# Reshaping a minibinder for a Rieske domain-containing protein

The target is a Rieske domain-containing protein.

Target sequence: MKKHLLIFIVLTLFLGCSDSSFNNKNPYIPNYTFTIDINMNLPAYSNLQYPSNAIYYSGIGTKGIYIFNTGSGYNAFDAACPNQVISSCSTMTLKGINLICPCDSAEYSLFTGQGGSQYPLKQYRVEVNGNVLRVYN

Starting binder sequence: DEEREMIEKELKHREANLKFYIKALRKVIRDAREGKSSKSKKNIRKEIKAIIRFIIKVIIQIRILRILLQ

Structure prediction before any mutation:
């Protein structure tokens, strides 16, 4: 009776260990491999420790990345507009909890990566180790 | 003691998170009602659900932290 319930509870704990699978492929945004570590103790990144804050990190991915503190974790997205051919207008700008594509004024949620067009933001994985974020593709 | 100060710091952090989620939720709903959002209605609903889940989680965390301070 109680023994079978305990076994079931233990089994469900093991089932909760898998990472969510996400397909971040986008026909306009090349799939570059990278790994970076963001130390939030550094002044340039310290605002990431507080919810609602995002930072822009250049030099990786296609147009750099935005990293956003959701309050419960972090989301990382390529800054490239995900729904058109890459051009001089393709670096999205931060506006509150959204990214805005200058090419077409489309907005995308930093909570979900979703907008109103065919493709969502290209999302990258984030691993949290204390005050260091590892962002990778 | 040091343990109590750590709990109080964490509580203030969670209370700030709650304020942020409520403001974010209100903004998402307001922008949708005013027709100011280019997001799809389906994706706005997903965003609202995600923010509500964060609100519920942080409320539970706040209650736990307040109990620990008693």

All structures and binding effects described here are computed predictions, not laboratory measurements.

## The binder's helices around target F111

Trial 1 makes three substitutions in the binder: S38→L, F54→L and K57→A. S38, in the loop, hydrogen-bonds to target E107. On helix 2, F54 rests against target T70, S72 and F111, while K57 grazes target S72. How does this set alter recognition?

Result: Predicted recognition worsens, so the starting design remains the parent sequence, on which the next trial builds. The variant cannot be placed reliably, leaving the cause open.

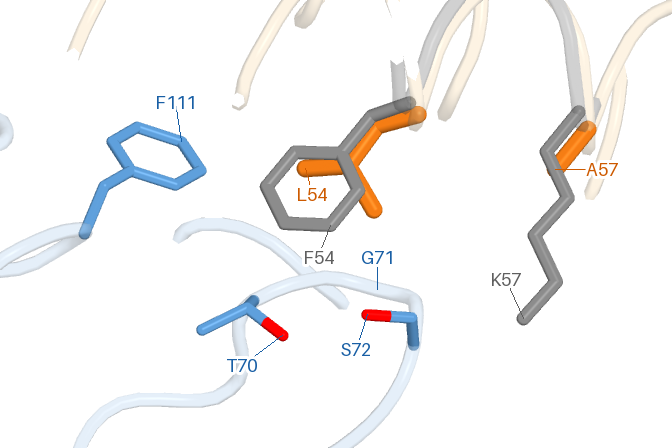
F54→L and K57→A near target T70, S72 and F111, with old side chains gray, new ones orange and target residues blue. In every panel, a dashed line is a polar contact in that particular model; the text counts only contacts that most of the models share.

Trial 2 pairs F20→V with S37→N. F20, on helix 1, touches target P51, S52, I97 and F111, and loop residue S37 hydrogen-bonds to target E107. What is the likely effect?

Result: A large predicted loss in binding, with no dependable docked structure. Valine may be too small to replace the ring, though S37→N could also contribute.

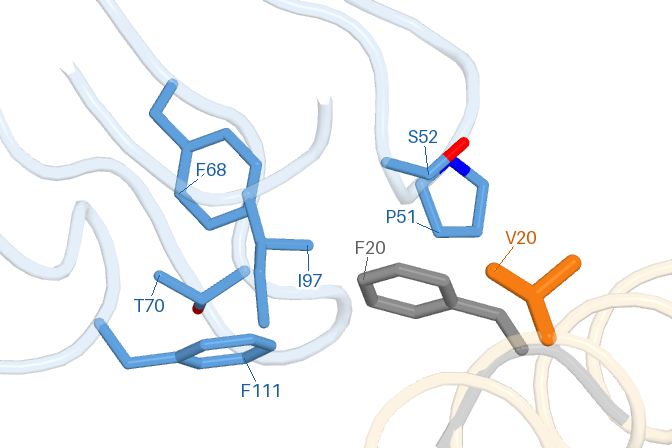
F20→V overlaid on the parent's pose, near target P51, S52, I97 and F111.

Trial 3 changes helix 2 with I51→M and K57→R. I51 lies against target F111, and K57 only brushes target S72. Does the pair bind better?

Result: No, predicted binding is far worse, and the binder's position is too uncertain to show why.

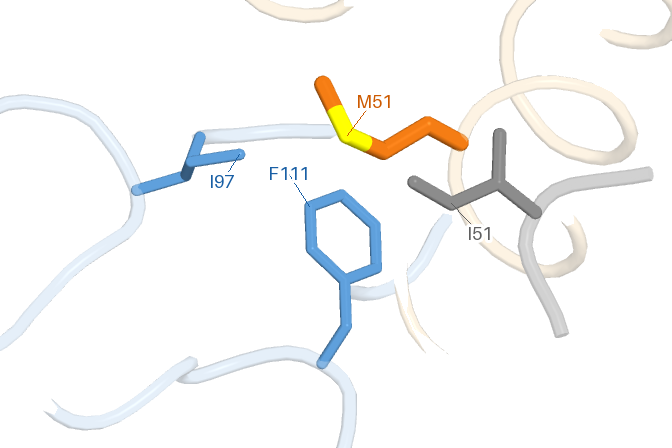
I51→M near target I97 and F111.

Trial 4 makes K27→Y on helix 1, where the lysine has no lasting contact with the target. What happens to the bound state?

Result: The modelled bound state is stabilised, and Y27 joins the parent sequence. Its ring meets target I97, plausibly covering nonpolar surface that lysine leaves exposed. Binder F20 also gains contact with target F68, and binder Y21 with target F111.

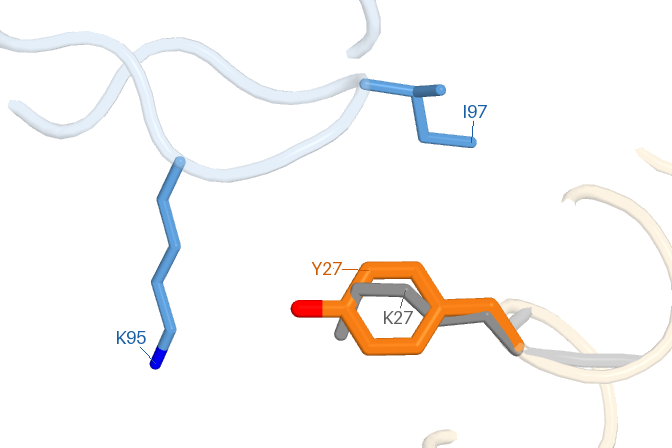
K27→Y near target K95 and I97, with the old binder overlaid on the new pose.

## The loop, the helix faces and the far end of helix 2

Trial 5 introduces S38→T and S40→T in the loop. S38 hydrogen-bonds to the backbone of target E107, and S40 pairs backbone to backbone with target G115. Is this variant a better one to order?

Result: Yes, predicted binding improves, and both substitutions are kept. Those bonds persist, while T38 adds a backbone bond to target E107 and contact with target A106. T40 reaches target G116, and binder K39 gains target S109. Threonine's extra methyl may tighten the fit, but the two contributions cannot be separated.

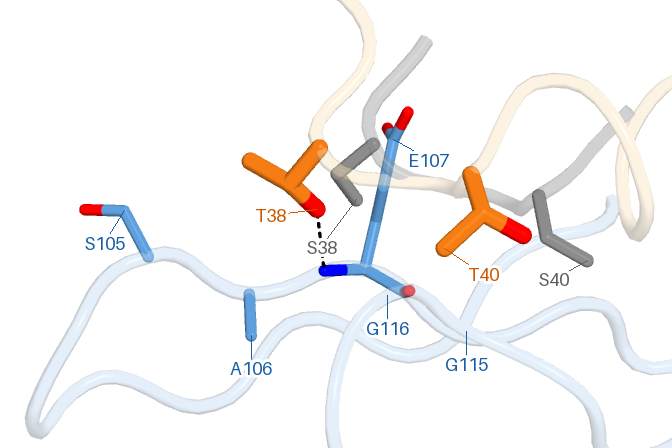
S38→T and S40→T beside target A106, E107, G115 and G116.

Trial 6 makes L68→M near the end of helix 2, where the leucine touches target L6. How does recognition change?

Result: Predicted recognition is about the same, and the parent sequence stays. M68 has no consistent target partner, suggesting that the leucine's contact matters little.

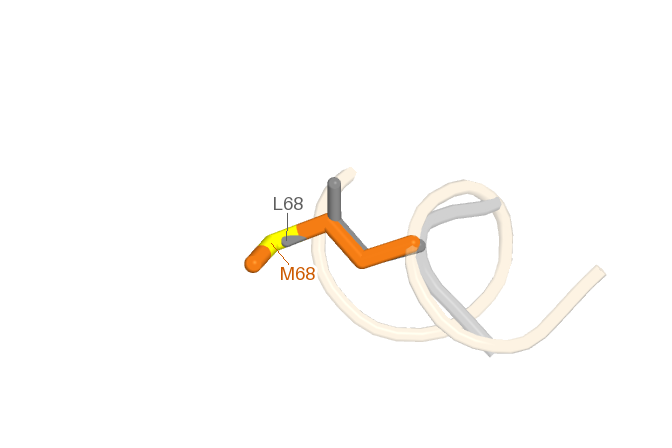
L68→M, with the old binder overlaid on the new pose and no target residue close enough to draw.

Trial 7 combines Y21→T, N43→L and L68→G. Y21, on helix 1, touches target T70 and F111 and hydrogen-bonds to the former's backbone. N43, on helix 2, contacts target Q114 and bonds to the backbone of target G115. L68 meets target L6. What effect should we expect?

Result: A large loss in computed binding, with no clear placement. Leucine cannot supply asparagine's side-chain hydrogen bonding, which is one possible cause among several.

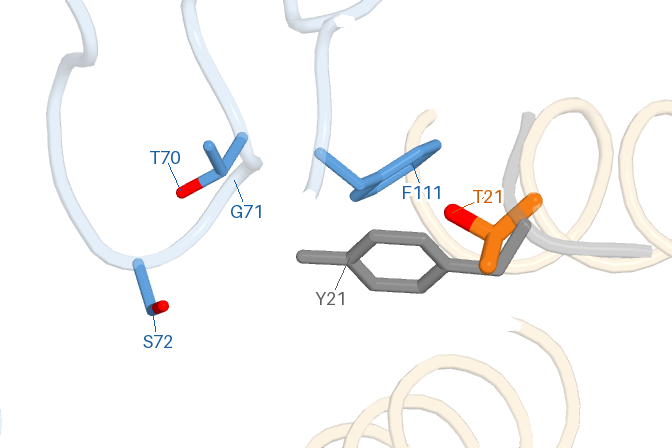
Y21→T overlaid on the parent's pose, near target T70 and F111.

Trial 8 puts I51→L, R53→K and F54→M on helix 2. I51 touches target F111, R53 has no regular target partner, and F54 spans target T70, S72 and F111. Does binding go up?

Result: No, predicted binding falls. L51 and M54 both touch target F111 and K53 stays free, but M54 misses target T70 and S72, and binder F20 loses target F68. Losing the broad ring at 54 is a plausible cause.

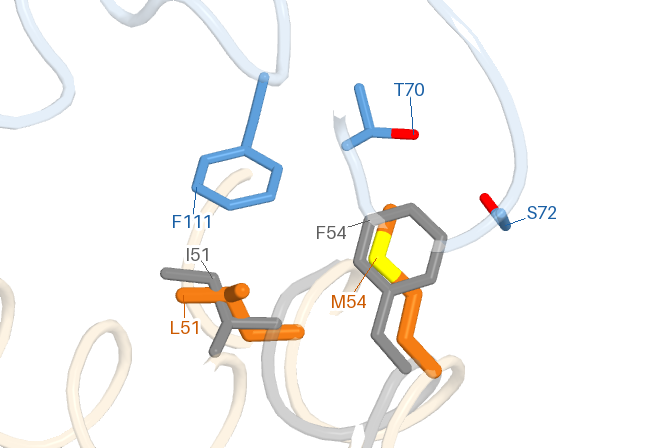
F54→M and I51→L near target T70, S72 and F111.

Trial 9 changes that same ring alone, with F54→Q. How would you characterise the impact on the bound state?

Result: The modelled bound state is destabilised. Q54 retains only target S72. Binder F20 and A24 lose target F68 and I97 respectively, and binder T38 loses its backbone bond to target E107. A flexible polar amide seems to support the surrounding interface less well than a flat hydrophobic ring.

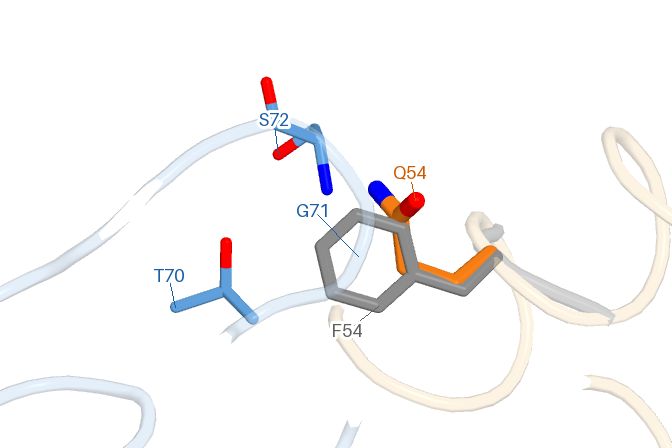
F54→Q near target T70, G71 and S72, with the old binder overlaid on the new pose.

Trial 10 brings together V28→L, T38→R and T40→N. V28, on helix 1, skims target I97. T38 touches target A106 and bonds to target E107, while T40 bonds to target G115 and touches target G116. Would you order this over the parent sequence?

Result: No, predicted binding drops sharply, and no trustworthy arrangement emerges. The closely fitted loop may not accommodate these side chains, although V28→L could share the blame.

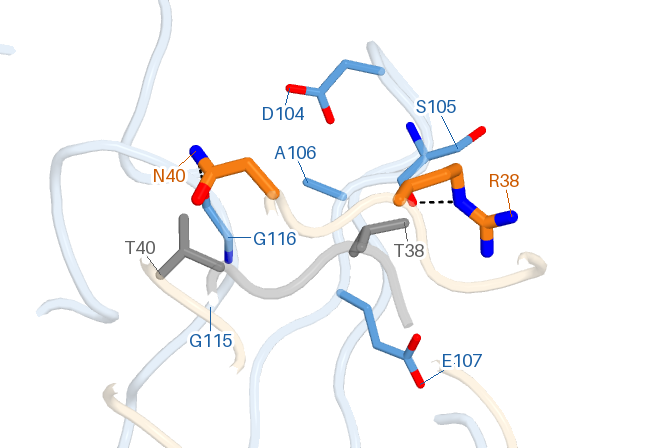
T38→R and T40→N near target A106, E107, G115 and G116.

Trial 11 tests A24→F, T38→W and L68→I. A24, on helix 1, sits against target I97 and F111, T38 lies along target A106 and E107, and L68 touches target L6. How is recognition affected?

Result: Predicted recognition becomes much worse, and the complex is poorly defined. Crowding by a large ring at 24 or 38 is a reasonable guess.

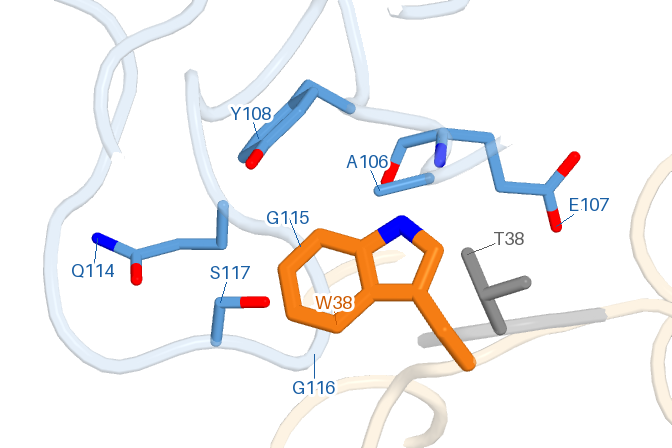
T38→W overlaid on the parent's pose, near target A106, E107 and G115.

## Helix 1 beside target P51 and T70

Trial 12 makes Y21→L alone. The tyrosine contacts target T70 and F111 and hydrogen-bonds to the backbone of target T70. What is the likely effect?

Result: A predicted gain in binding, and L21 enters the parent sequence. Leucine keeps only the contact with target F111. The hydrogen bond appears dispensable, but the contacts do not explain the improvement.

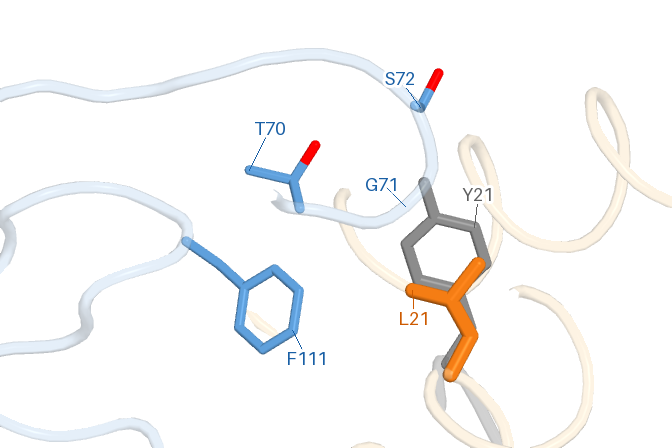
Y21→L near target T70, G71, S72 and F111.

Trial 13 makes F20→L next door. The phenylalanine nestles among target P51, S52, F68, I97 and F111. Does leucine bind better here?

Result: No, modelled binding is far worse. L20 holds only target P51. Binder L21 and K57 pick up target P51 and S72 respectively, but the loop loses contacts with target A106 and S109 and its backbone bond to target G115. The ring probably seats the whole binder as well as filling its own pocket.

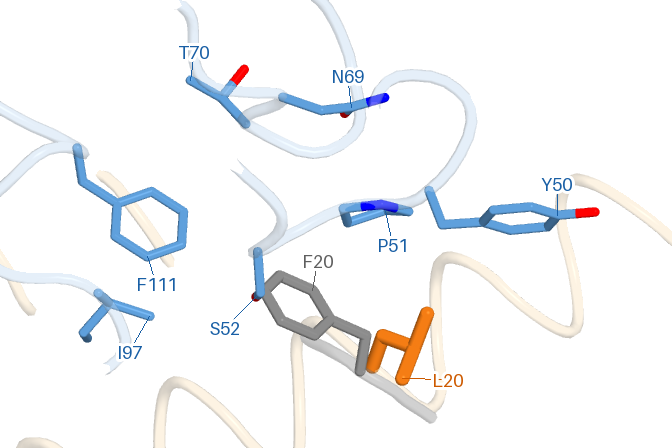
F20→L near target P51, S52, I97 and F111.

## Polar contacts and the neighbouring pocket

Trial 14 combines D31→R on helix 1 with K57→R and I59→S on helix 2. D31 places a negative charge near the likewise negative target E107. K57 scarcely reaches target S72, and I59 has no persistent target contact. What does this do to the bound state?

Result: The computed bound state is stabilised, and all three substitutions carry forward. R31 forms a salt bridge with target E107, R57 hydrogen-bonds to target S72, and S59 remains unengaged. Binder T38 loses target A106. Turning repulsion into attraction is an appealing explanation, but no substitution is isolated, and K57→R also appears in the much poorer variant of trial 3.

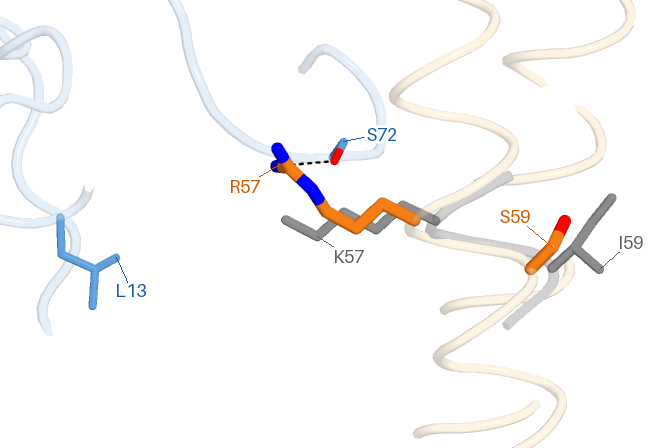
K57→R and I59→S, shown with target L13 and S72.

Trial 15 pairs R31→W with N43→Y. R31 makes the salt bridge to target E107, while N43 touches target Q114 and bonds to the backbone of target G115. Is this a better or worse candidate to order?

Result: Much worse by prediction, with no convincing bound structure. Tryptophan cannot form the salt bridge, and tyrosine may be too bulky for asparagine's site. Either could matter.

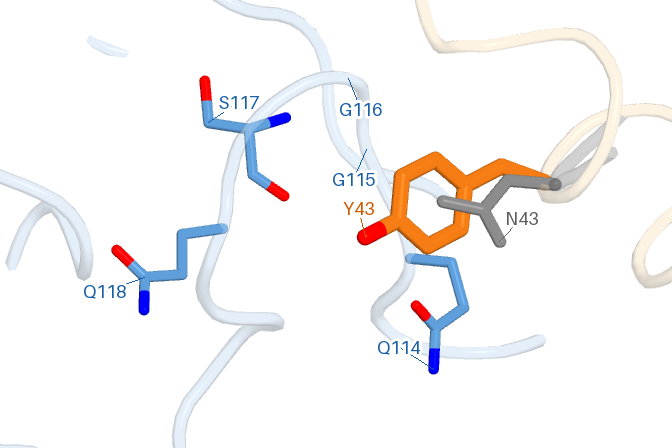
N43→Y overlaid on the parent's pose, near target Q114, G115 and G116.

Trial 16 makes R31→H and T38→H. Both old residues engage target E107, R31 by charge and T38 by a hydrogen bond to its backbone. How do the histidines alter recognition?

Result: Predicted recognition worsens. H38 touches target E107 and bonds to it through the binder's backbone, but H31 disengages, and binder S37 loses its bond to that glutamate. Shorter and mostly neutral, histidine is probably a poor stand-in for arginine, though H38 may contribute too.

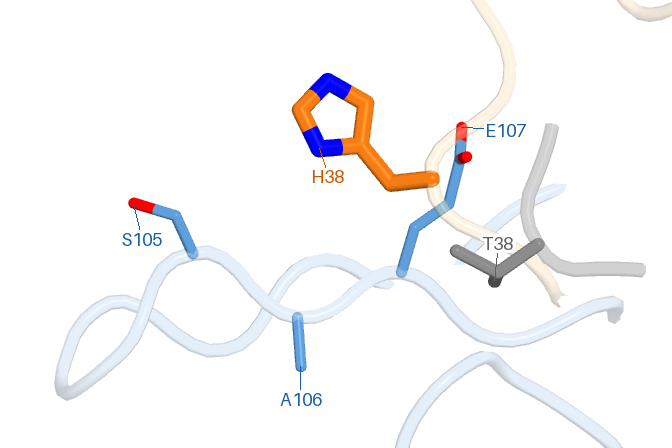
T38→H beside target S105, A106 and E107.

Trial 17 combines F20→Y and E47→D. F20 now contacts target P51, S52, F68, T70, I97 and F111. E47, on helix 2, touches and hydrogen-bonds to target S109. What is the probable effect?

Result: A large predicted loss in binding. Y20 touches only target Y50 and P51, while D47 bonds to target S109 and T112. Binder H13 gains a bond to the backbone of target Q49 and binder L21 meets target F111, but binder N17 and K39 lose their packing against target G71 and S109. The added hydroxyl may keep the ring out of its pocket, although E47→D cannot be excluded.

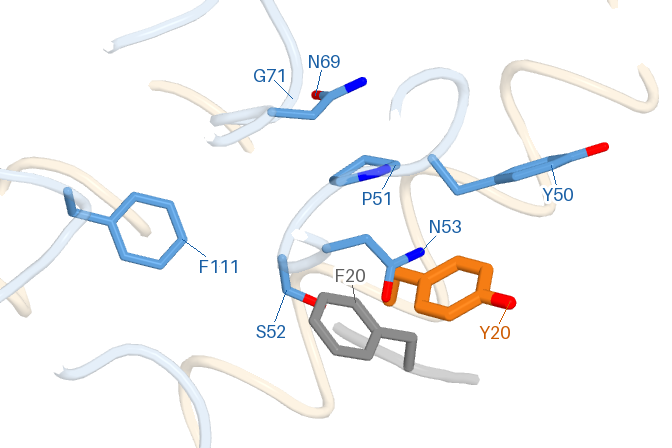
F20→Y near target Y50, P51, S52 and F111.

## What this target wants from a binder

The best design comes from trial 14 and is predicted to bind far better than the start, with a confidently modelled interface. It carries Y21→L, K27→Y, D31→R, S38→T, S40→T, K57→R and I59→S.

Final sequence: DEEREMIEKELKHREANLKFLIKALRYVIRRAREGKSTKTKKNIRKEIKAIIRFIIRVSIQIRILRILLQ

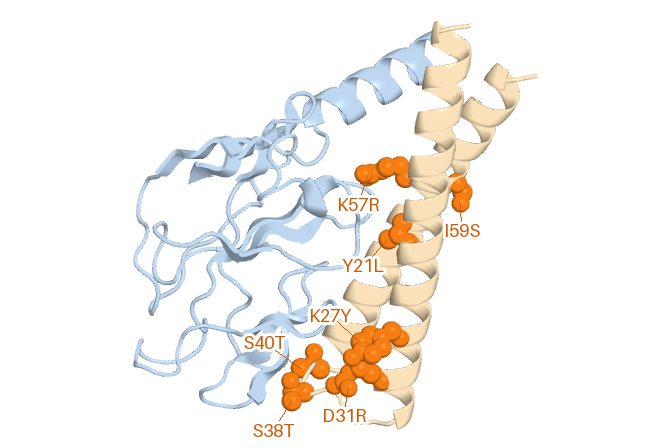
The final complex, with the target pale blue, the binder pale orange and side chains that differ from the start as orange spheres.

The predictions favor a hydrophobic centre around target F111, built from binder F20, F54, a small A24 and I51, with Y27 extending it over target I97. Single substitutions give the clearest evidence: phenylalanine over leucine at 20 and over glutamine at 54, tyrosine over lysine at 27, and leucine over tyrosine at 21.

Around that centre, they favor matched polar groups, though this evidence comes from combined substitutions. Binder R31 and S37 engage target E107, and compact threonines at 38 and 40 follow the target's backbone. Binder N17, K39, N43, E47 and R57 hydrogen-bond to target G71, N98, G115, S109 and S72, respectively.

The predictions argue against replacing either phenylalanine, giving up the positive charge at 31, or putting bulky side chains at binder positions 24, 38 and 43.